The site on this HicB family protein poses a mixed chemical problem. A strand offers backbone hydrogen bonds, hydrophobic side chains lie between it and a helix, and the helix carries a run of acidic residues. A binder has to cover the greasy surface without stranding the nearby carboxylates away from water or a polar partner.

Target sequence: MNTMTHKGYTARIEFDERDNIFVGRVLGLRVMISFHGETVAELHEAFAGAIEDFLSDCKEQGVKPEKPASGKLMLRVPPEVHGAALVAAQASGKSLNQWATEVIQRASRAY

Starting nanobody: EVQLVESGGGVVQPGGSLRLSCAASGFTFSSYSMYWYRQAAGIERELIASITRSGVTLYVDSVKGRFTISRDNSENTMYLQMNSLRAEDTGLYYCAAGVRNSLFPRPGDIDYWGQGTLVTVSS

Predicted complex (target, then binder):
């Protein structure tokens, strides 16, 4: 699995054998943006161009561009789950954020 | 003279599919970004999908994963494949073109509009 990044946006890259090109799809946005290129250089340029166009369009319309994941996460969990997480973090000598980061990281890599 | 002529609209049941076409003439098709807009009764026209002259595509959340925009520069035609249609997809579908290379255009970025083709999704 290959990815590219530009200005904090990440795209997943796949090879399309039918057309013999690389296709990129921007991740983490409500809208779906895709681009393509025949070479790695073309693909990078297409990605950068797509993101620059998206950002420019948002600015011109006065719309705040949808951001990639900020690193801020707010969860609603059952109180007993919240309490158990606090205890586990303290037992591990970690802040809740540190503990939760590690748990989320392991779970995310499993998929 | 510039013409954008939509076709392929009709009546379809929920879950069904339609393929819309937009035949363009009177301008250099490959130099324009192309768009599909949708207008439901009593609502302003909304962008649903874009394809730039370089082939970059954008879909709004309400249609992503169900609709596919494509273009054939040799036939001066843009398409919209609409799958898994829902009642909320009912509306007048417009083809639009703009020379500015924009994914998410302002109304003023659109140089030409088609007349629209009606899509009705009903049981």
């Amino acid at each position: 699995m290959n990815t590219m990044t530009h200005k904090g946006y990440t795209a997943r890259i796949e090879f399309d054998e039918r057309d013999n090109i690389f296709v990129g799809r921007v991740l983490g946005l409500r809208v779906m943006i895709s681009f393509h290129g025949e070479t790695v250089a073309e693909l990078h340029e297409a990605f950068a161009g797509a993101i620059e166009d998206f950002l420019s369009d948002c600015k011109e319309q006065g719309v705040k561009p949808e951001k990639p994941a900020s690193g801020k996460l707010m969860l609603r969990v059952p109180p007993e789950v919240h309490g158990a997480a606090l205890v586990a973090a303290q037992a591990s000598g970690k802040s809740l954020n540190q503990w939760a980061t590690e748990v989320i990281q392991r779970a995310s890599r499993a998929y | 003279e510039v013409q954008l002529v939509e076709s392929g609209g009709g009546v379809v049941q929920p879950g069904g599919s339609l393929r819309l076409s937009c035949a363009a003439s009177g301008f250099t098709f490959s130099s324009y970004s192309m768009y599909w807009y949708r207008q439901a009764a009593g609502i302003e026209r909304e962008l649903i999908a874009s394809i730039t002259r370089s082939g970059v595509t954008l879909y709004v959340d309400s249609v992503k994963g169900r609709f596919t925009i494509s273009r054939d520069n040799s036939e001066n035609t843009m398409y919209l494949q609409m799958n898994s249609l829902r009642a909320e997809d009912t509306g007048l579908y417009y083809c639009a073109a703009g020379v500015r290379n924009s994914l998410f255009p302002r109304p003023g970025d659109i140089d030409y509009w088609g007349q629209g083709t009606l899509v009705t999704v009903s049981s």

All structures and binding effects here come from computation, with none measured. Numbering is sequential along each chain, without an antibody scheme.

Initially, the binder's CDR2 pairs with the target strand at Met32 and Ser34, while CDR3 follows the target helix from Ala50 to Gln61. Every substitution is in the binder, and each mutant is compared with the parent, meaning the best design so far.

## Mutant 1

Thr57Ile, Leu58Phe and Phe104Arg together have a strongly negative predicted effect. In the parent, Thr57 hydrogen-bonds to target Ser34, Leu58 rests on target Val31 and Ile33, and Phe104 lies against target Asp57 and Gln61. The mutant cannot be placed reliably, so crowding at the strand is only one possible cause. The starting design stays.

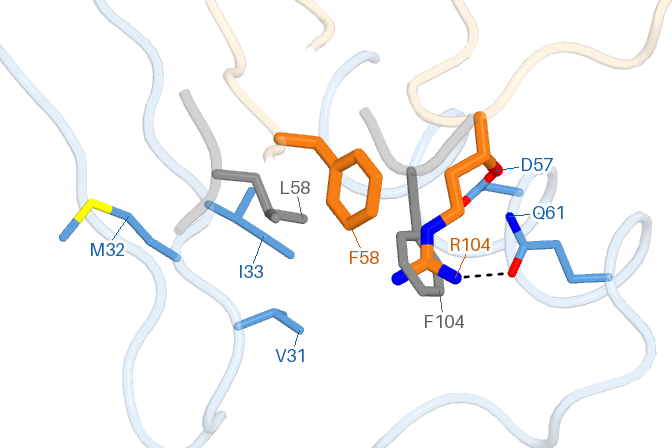
Phe104Arg and Leu58Phe near target Val31, Ile33, Asp57 and Gln61, with old side chains gray, new ones orange and target residues blue. In every panel, a dashed line is a polar contact in that particular model; the description keeps to bonds found in a majority of the models.

## Mutant 2

For Arg53Ser, Asn101Ser and Phe104Leu, the predicted effect is strongly positive, and all three carry forward. Leu104 keeps the backbone hydrogen bonds to target Asp57 and Gln61 and now meets target Phe54. Its neighbor Leu103 trades that ring for target Ile33, and binder Arg106 gains a salt bridge to target Glu60.

Ser101 preserves the hydrogen bond to target Asp53, while binder position 53 makes no lasting contact either way. Better hydrophobic seating of CDR3 is plausible, though no substitution is isolated.

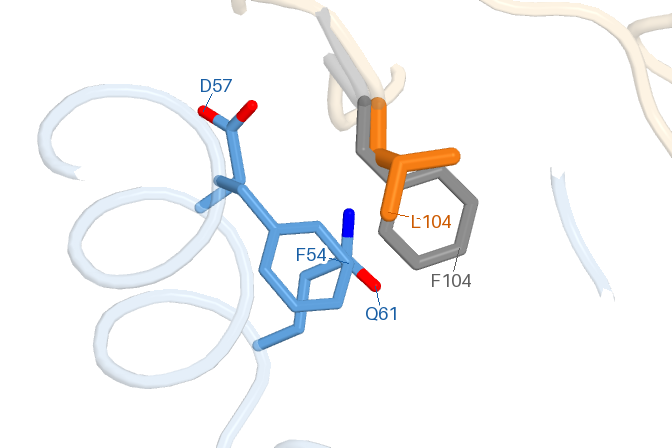
Phe104Leu beside target Phe54, Asp57 and Gln61.

## Mutant 3

Combining Thr52Ser, Ser54Glu and Leu58Arg gives a large negative predicted effect. The parent's Thr52 and Ser54 only graze the target, whereas Leu58 covers target Val31 and Ile33. No dependable complex emerges, but placing a charge on that hydrophobic patch could be costly.

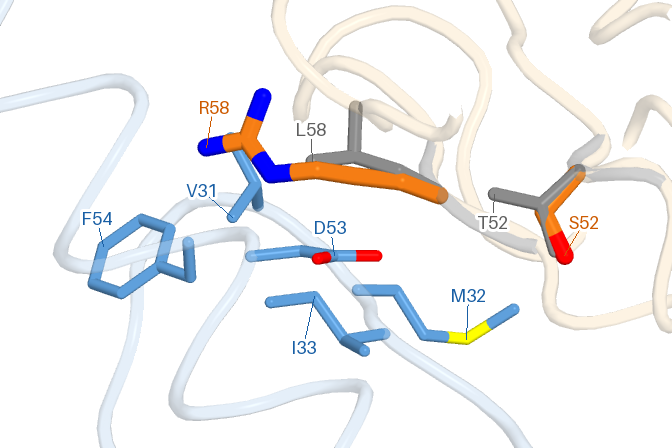
Leu58Arg and Thr52Ser overlaid on the parent's pose, near target Val31, Ile33 and Asp53.

## Mutant 4

The predicted effect of Gly108Glu with Asp109Asn is positive, making this the new parent. Position 108 has no persistent contact before or after. Asn109 brushes target Glu60, where the parent's aspartate had no stable contact, and binder Arg106 loses its salt bridge. Moving a negative charge away from the acidic helix may help, but the contacts do not settle it.

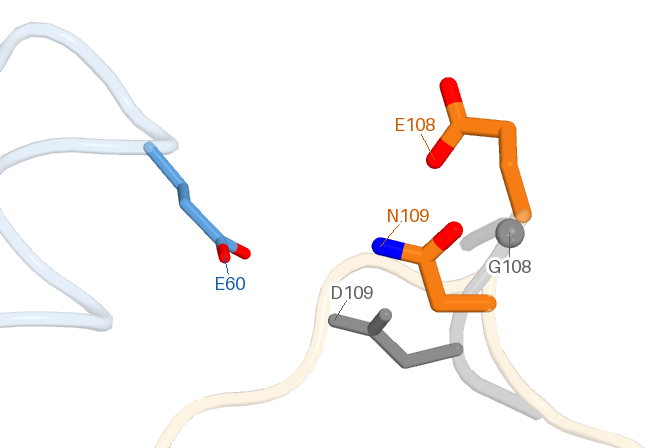
Asp109Asn and Gly108Glu with target Glu60.

## Mutant 5

Ser54Arg plus Arg106Leu is predicted to be neutral, so the parent stays. Position 54 skims target His36 with either side chain. Leu106 keeps arginine's contact with target Gln61 and adds target Glu60, suggesting that a positive charge is dispensable here.

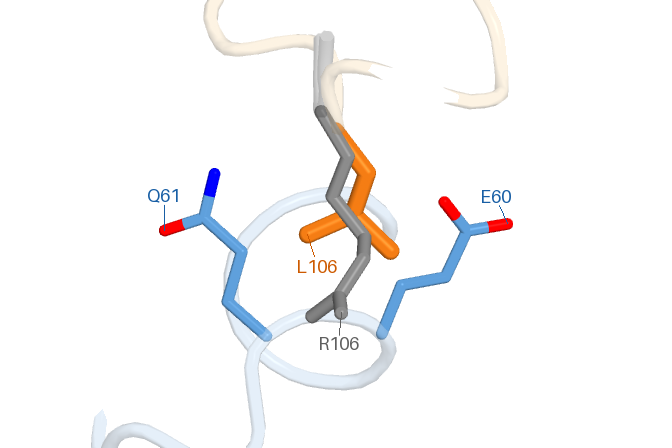
Arg106Leu beside target Glu60 and Gln61.

## Mutant 6

Leu58Ile, Ser101Asn and Ser102Thr come out strongly negative in the prediction. The parent's serines hydrogen-bond to target Asp53 and Asp57, and its Leu58 sits on the strand. Isoleucine and threonine both branch close to the backbone and might fit poorly, but there is no trustworthy complex to check.

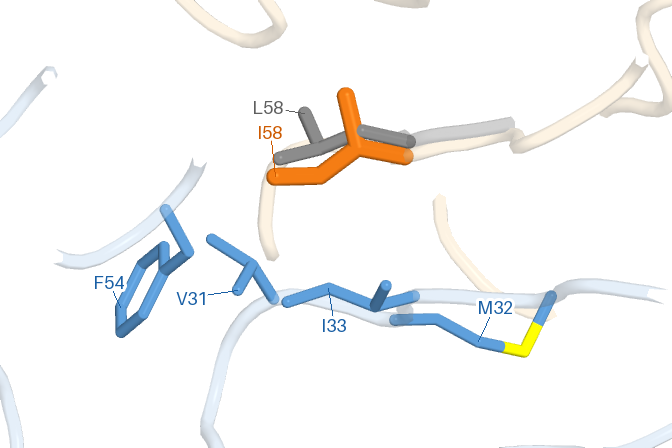
Leu58Ile among target Val31, Met32, Ile33 and Phe54.

## Mutant 7

With Ser54Arg, Val56Thr, Gly98Leu and Arg106Pro, the predicted effect is negative. Arg54 gains a hydrogen bond with target His36 involving the backbone, but Thr56 exchanges valine's packing on target Ala50 for glancing contacts. Leu98 has no steady partner, and Pro106 still meets target Gln61. Looser packing at 56 may contribute, although these four changes cannot be separated.

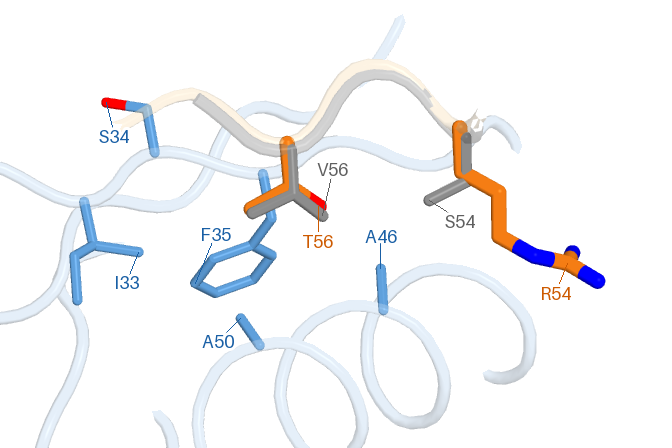
Val56Thr and Ser54Arg with target Ile33, Ser34, Phe35 and Ala50.

## Mutant 8

Ser54Thr and Thr57Ser have a neutral predicted effect and are not kept. Position 54 still grazes target His36, and Ser57 retains the backbone pairing with target Ser34. That bond needs no side-chain methyl group, which may explain the tolerance.

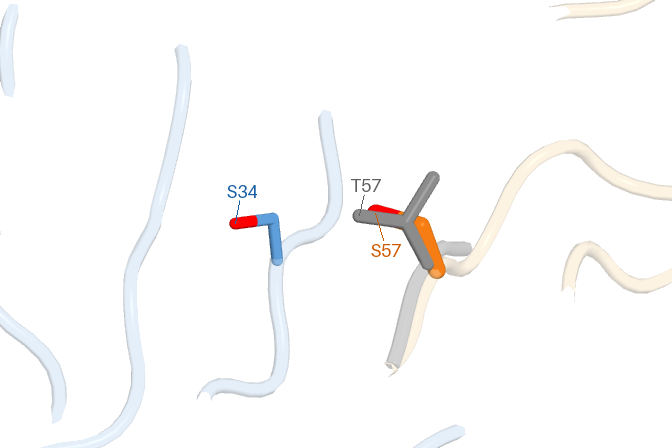
Thr57Ser opposite target Ser34.

## Mutant 9

The prediction for Gly55Arg, Val56Leu and Arg100Leu is strongly negative. In the parent, Gly55 skims target Ser34 and His36, Val56 contacts target Ala50, and Arg100 forms a salt bridge with target Glu60. Leucine cannot supply that charge pair, and added bulk could crowd CDR2, though the mutant's placement is uncertain.

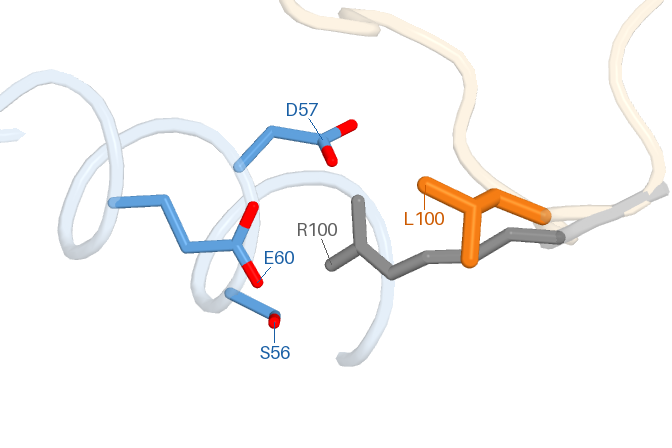
Arg100Leu superimposed on the parent's pose, near target Ser56, Asp57 and Glu60.

## Mutant 10

Ser31Asp, Val56Thr, Gly98Leu and Arg106Pro are neutral in predicted effect, leaving the parent in place. Thr56 again loosens the contact with target Ala50, Pro106 keeps target Gln61, and positions 31 and 98 have no stable contacts. Mutant 7 shares three of these substitutions, so threonine at 56 seems insufficient to explain its decline.

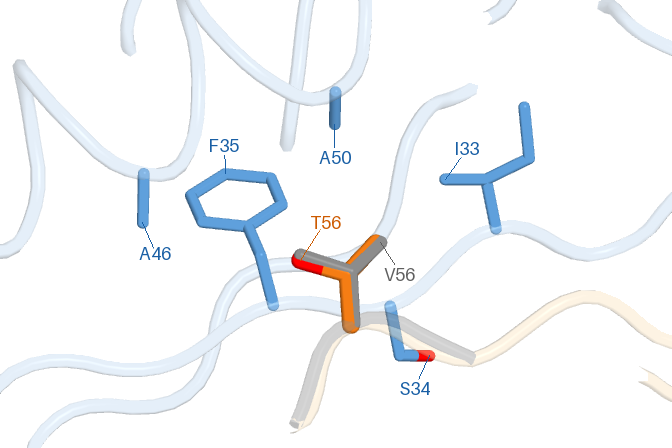
Val56Thr near target Ile33, Ser34, Phe35 and Ala50.

## Mutant 11

Leu58Phe, Ser101Phe and Asn109Ser produce a large negative predicted effect. Phenylalanine cannot replace Ser101's hydrogen bond to target Asp53, and a ring at 58 may be too bulky for target Val31 and Ile33. The parent's Asn109 only brushes the target, making it a weaker suspect, but no reliable structure confirms this.

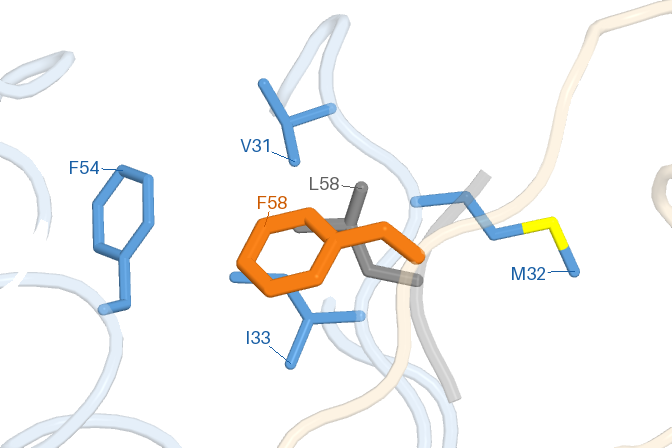
Leu58Phe with target Val31, Met32, Ile33 and Phe54.

## Mutant 12

For Gly55Ala, Thr57Arg, Tyr59Pro and Ser102Asn, the predicted effect is sharply negative. The parent's Thr57 and Tyr59 pair with the target backbone at Ser34 and Met32, and proline, lacking an amide hydrogen, generally disrupts such pairing. Asn102 might also misplace the hydrogen bond to target Asp57. Both ideas are inferences, since the binding geometry is unresolved.

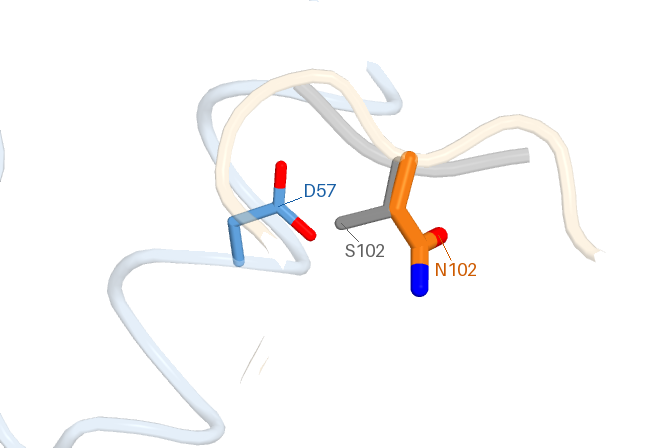
Ser102Asn laid over the parent's pose, beside target Asp57.

## Mutant 13

Leu58Trp with Ser102Tyr is predicted to be strongly negative. Large aromatics replace both the leucine on target Val31 and Ile33 and the small hydroxyl donor at target Asp57. No convincing complex results, and either ring could be too big.

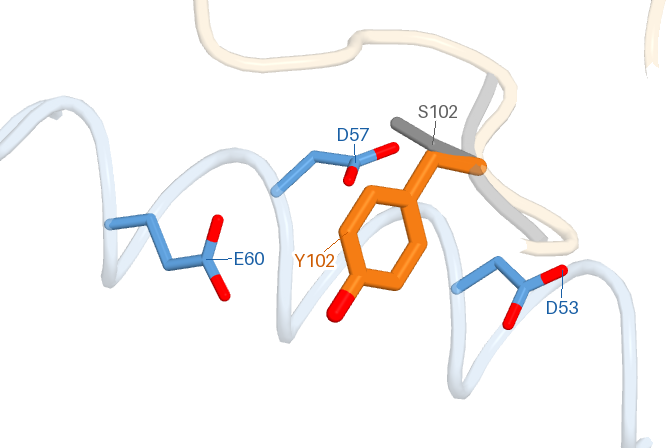
Ser102Tyr mapped onto the parent's pose, near target Asp53, Asp57 and Glu60.

## Mutant 14

The predicted effect of Ser31Asp and Arg106Pro is neutral, and the parent is retained. Position 31 makes no regular contact, while Pro106 only skims target Glu60 and Gln61. Arginine's packing against the latter therefore seems to contribute little.

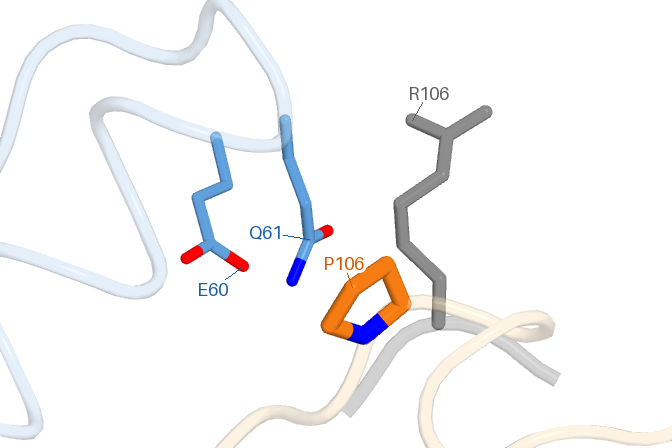
Arg106Pro near target Glu60 and Gln61.

## Mutant 15

Ser31Asp, Ser54Arg, Gly98Leu and Val99Leu have a positive predicted effect, and all four join the parent. Arg54 keeps a light touch on target His36 and adds one on target Glu45, while the other positions have no consistent contacts before or after.

These contacts hardly explain the gain. Arginine may suit the acidic surroundings, or the leucines may shape CDR3. Only Val99Leu is previously untried, but the combination is also new, so it cannot take sole credit.

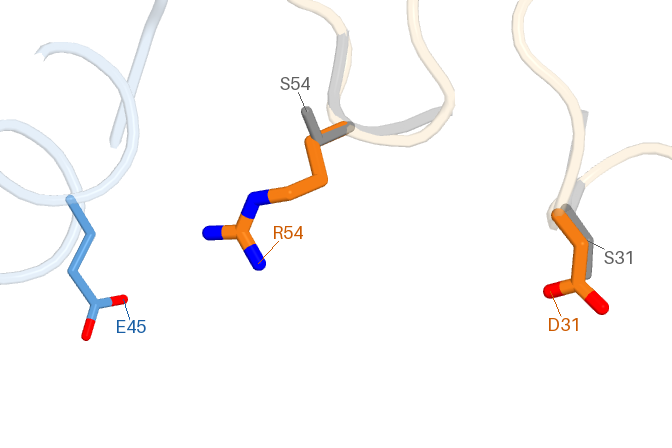
Ser54Arg and Ser31Asp with target Glu45.

## Mutant 16

Together, Leu58Ile, Tyr59Trp and Arg100Gly give a strongly negative predicted effect. Ile58 keeps target Ile33 but loses Val31, Gly100 gives up the salt bridge to target Glu60, and Trp59 preserves pairing and packing with target Met32.

Elsewhere, binder Leu103 and Leu104 lose packing on target Ala50 and Asp57 respectively, and binder Lys64 loses its hydrogen bond to target Arg30. A new salt bridge from binder Arg54 to target Asp53 apparently cannot offset this loosening.

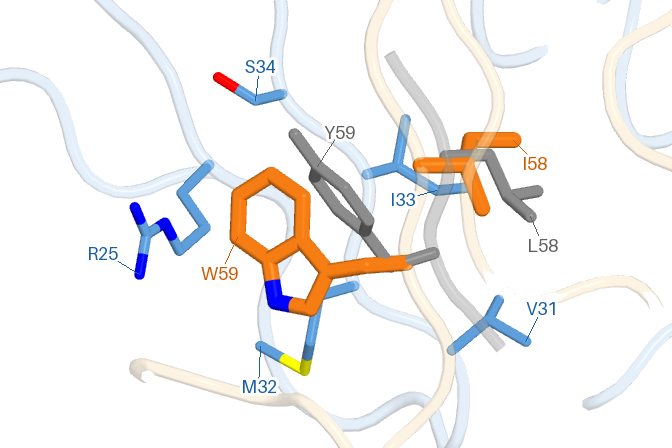
Tyr59Trp and Leu58Ile along target Val31, Met32, Ile33 and Ser34.

## Mutant 17

Tyr59Thr, Leu104Phe and Arg106Pro are predicted to be neutral overall and are not adopted. Thr59 keeps the backbone bond to target Met32 but loses the packing, and Pro106 still meets target Gln61. Phe104 adds packing with target Cys58 and Gln61, while binder Leu103 loses target Ile33 and Ala50. The framework also gains contacts at target Leu29 and Arg30, so gains and losses may cancel.

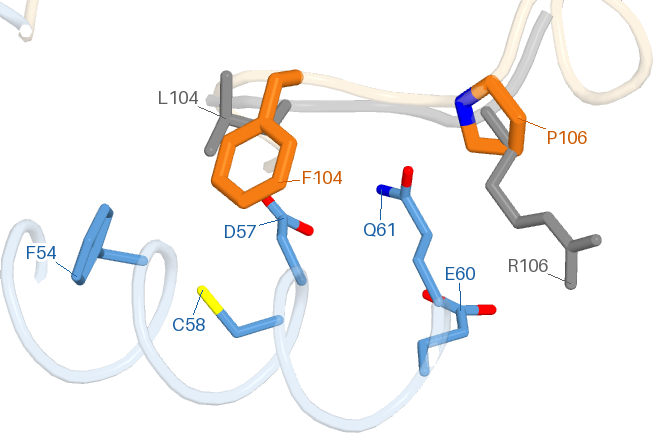
Leu104Phe and Arg106Pro near target Phe54, Asp57, Cys58 and Gln61.

## Mutant 18

A large negative predicted effect follows Tyr59Ser and Leu104Lys. Serine removes the ring that covered target Met32, and lysine puts a charge where leucine met target Phe54. Since a small residue at 59 is tolerated in mutant 17, lysine is the likelier cause, though the complex is too uncertain to inspect.

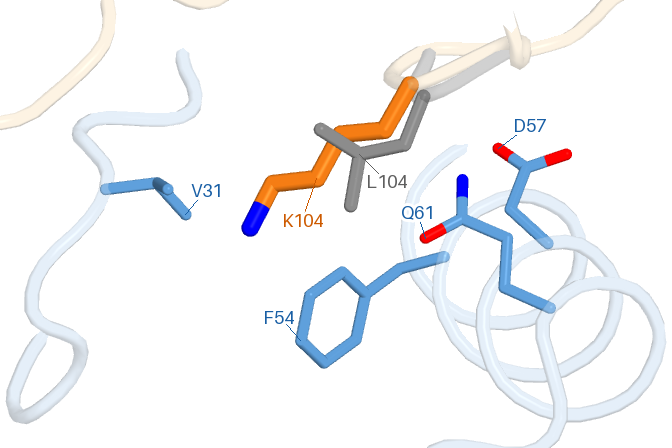
Leu104Lys overlaid on the parent's pose, among target Val31, Phe54, Asp57 and Gln61.

## Mutant 19

Thr57Asp, Ser102Asn and Leu103Tyr are strongly negative in predicted effect. The parent's Leu103 nestles among target Ile33, Ala50 and Asp53, where tyrosine may not fit. Aspartate is a poor strand former for pairing with target Ser34, and asparagine could disturb the bond to target Asp57. Without a credible complex, all remain possible.

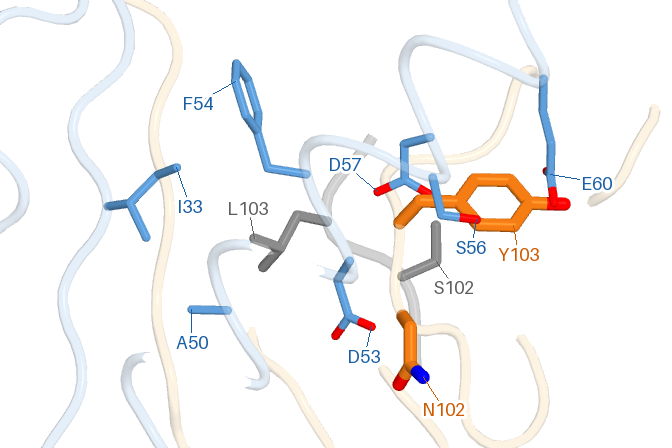
Leu103Tyr and Ser102Asn placed on the parent's pose, near target Ile33, Ala50, Asp53 and Asp57.

## What this target wants

The best design overall is mutant 15: EVQLVESGGGVVQPGGSLRLSCAASGFTFSDYSMYWYRQAAGIERELIASITSRGVTLYVDSVKGRFTISRDNSENTMYLQMNSLRAEDTGLYYCAALLRSSLLPRPENIDYWGQGTLVTVSS

It carries Ser31Asp, Arg53Ser, Ser54Arg, Gly98Leu, Val99Leu, Asn101Ser, Phe104Leu, Gly108Glu and Asp109Asn. Their predicted effect relative to the start is strongly positive, and the interface is modelled with confidence.

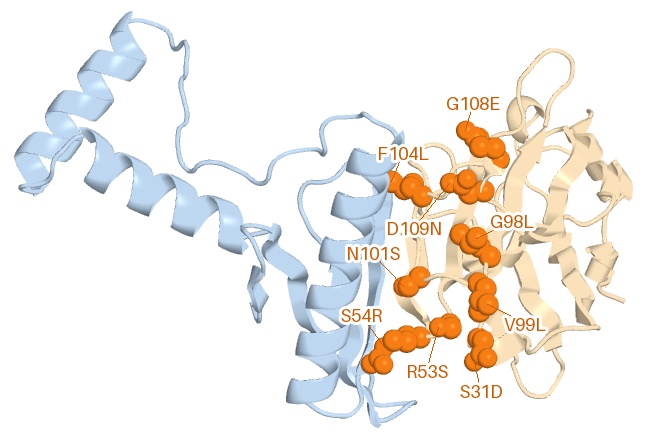
The final complex, with the target pale blue, the binder pale orange and side chains that differ from the start as orange spheres.

Along the strand, the predictions favor backbone pairing through binder positions 57 and 59, where some side-chain variation is tolerated, with leucine at 58 covering target Val31 and Ile33. Every mutant replacing that leucine fares much worse, although none changes it alone. Binder Val56 rests on target Ala50, and framework Asp61 and Lys64 hold target Arg30.

Along the helix, they favor binder Arg100 opposite target Glu60, and small donors, Ser101 and Ser102, for target Asp53 and Asp57. Binder Leu103 and a hydrophobic residue at 104 supply packing while their backbones hydrogen-bond to the helix. Position 106 is permissive.

The combined substitutions argue against charge at binder positions 58 or 104, proline at 59, larger side chains at 101 through 103, and losing Arg100. Overall, the predictions favor an intact strand pairing, moderately sized hydrophobic side chains on the greasy surface, and polar partners for the carboxylates beside it.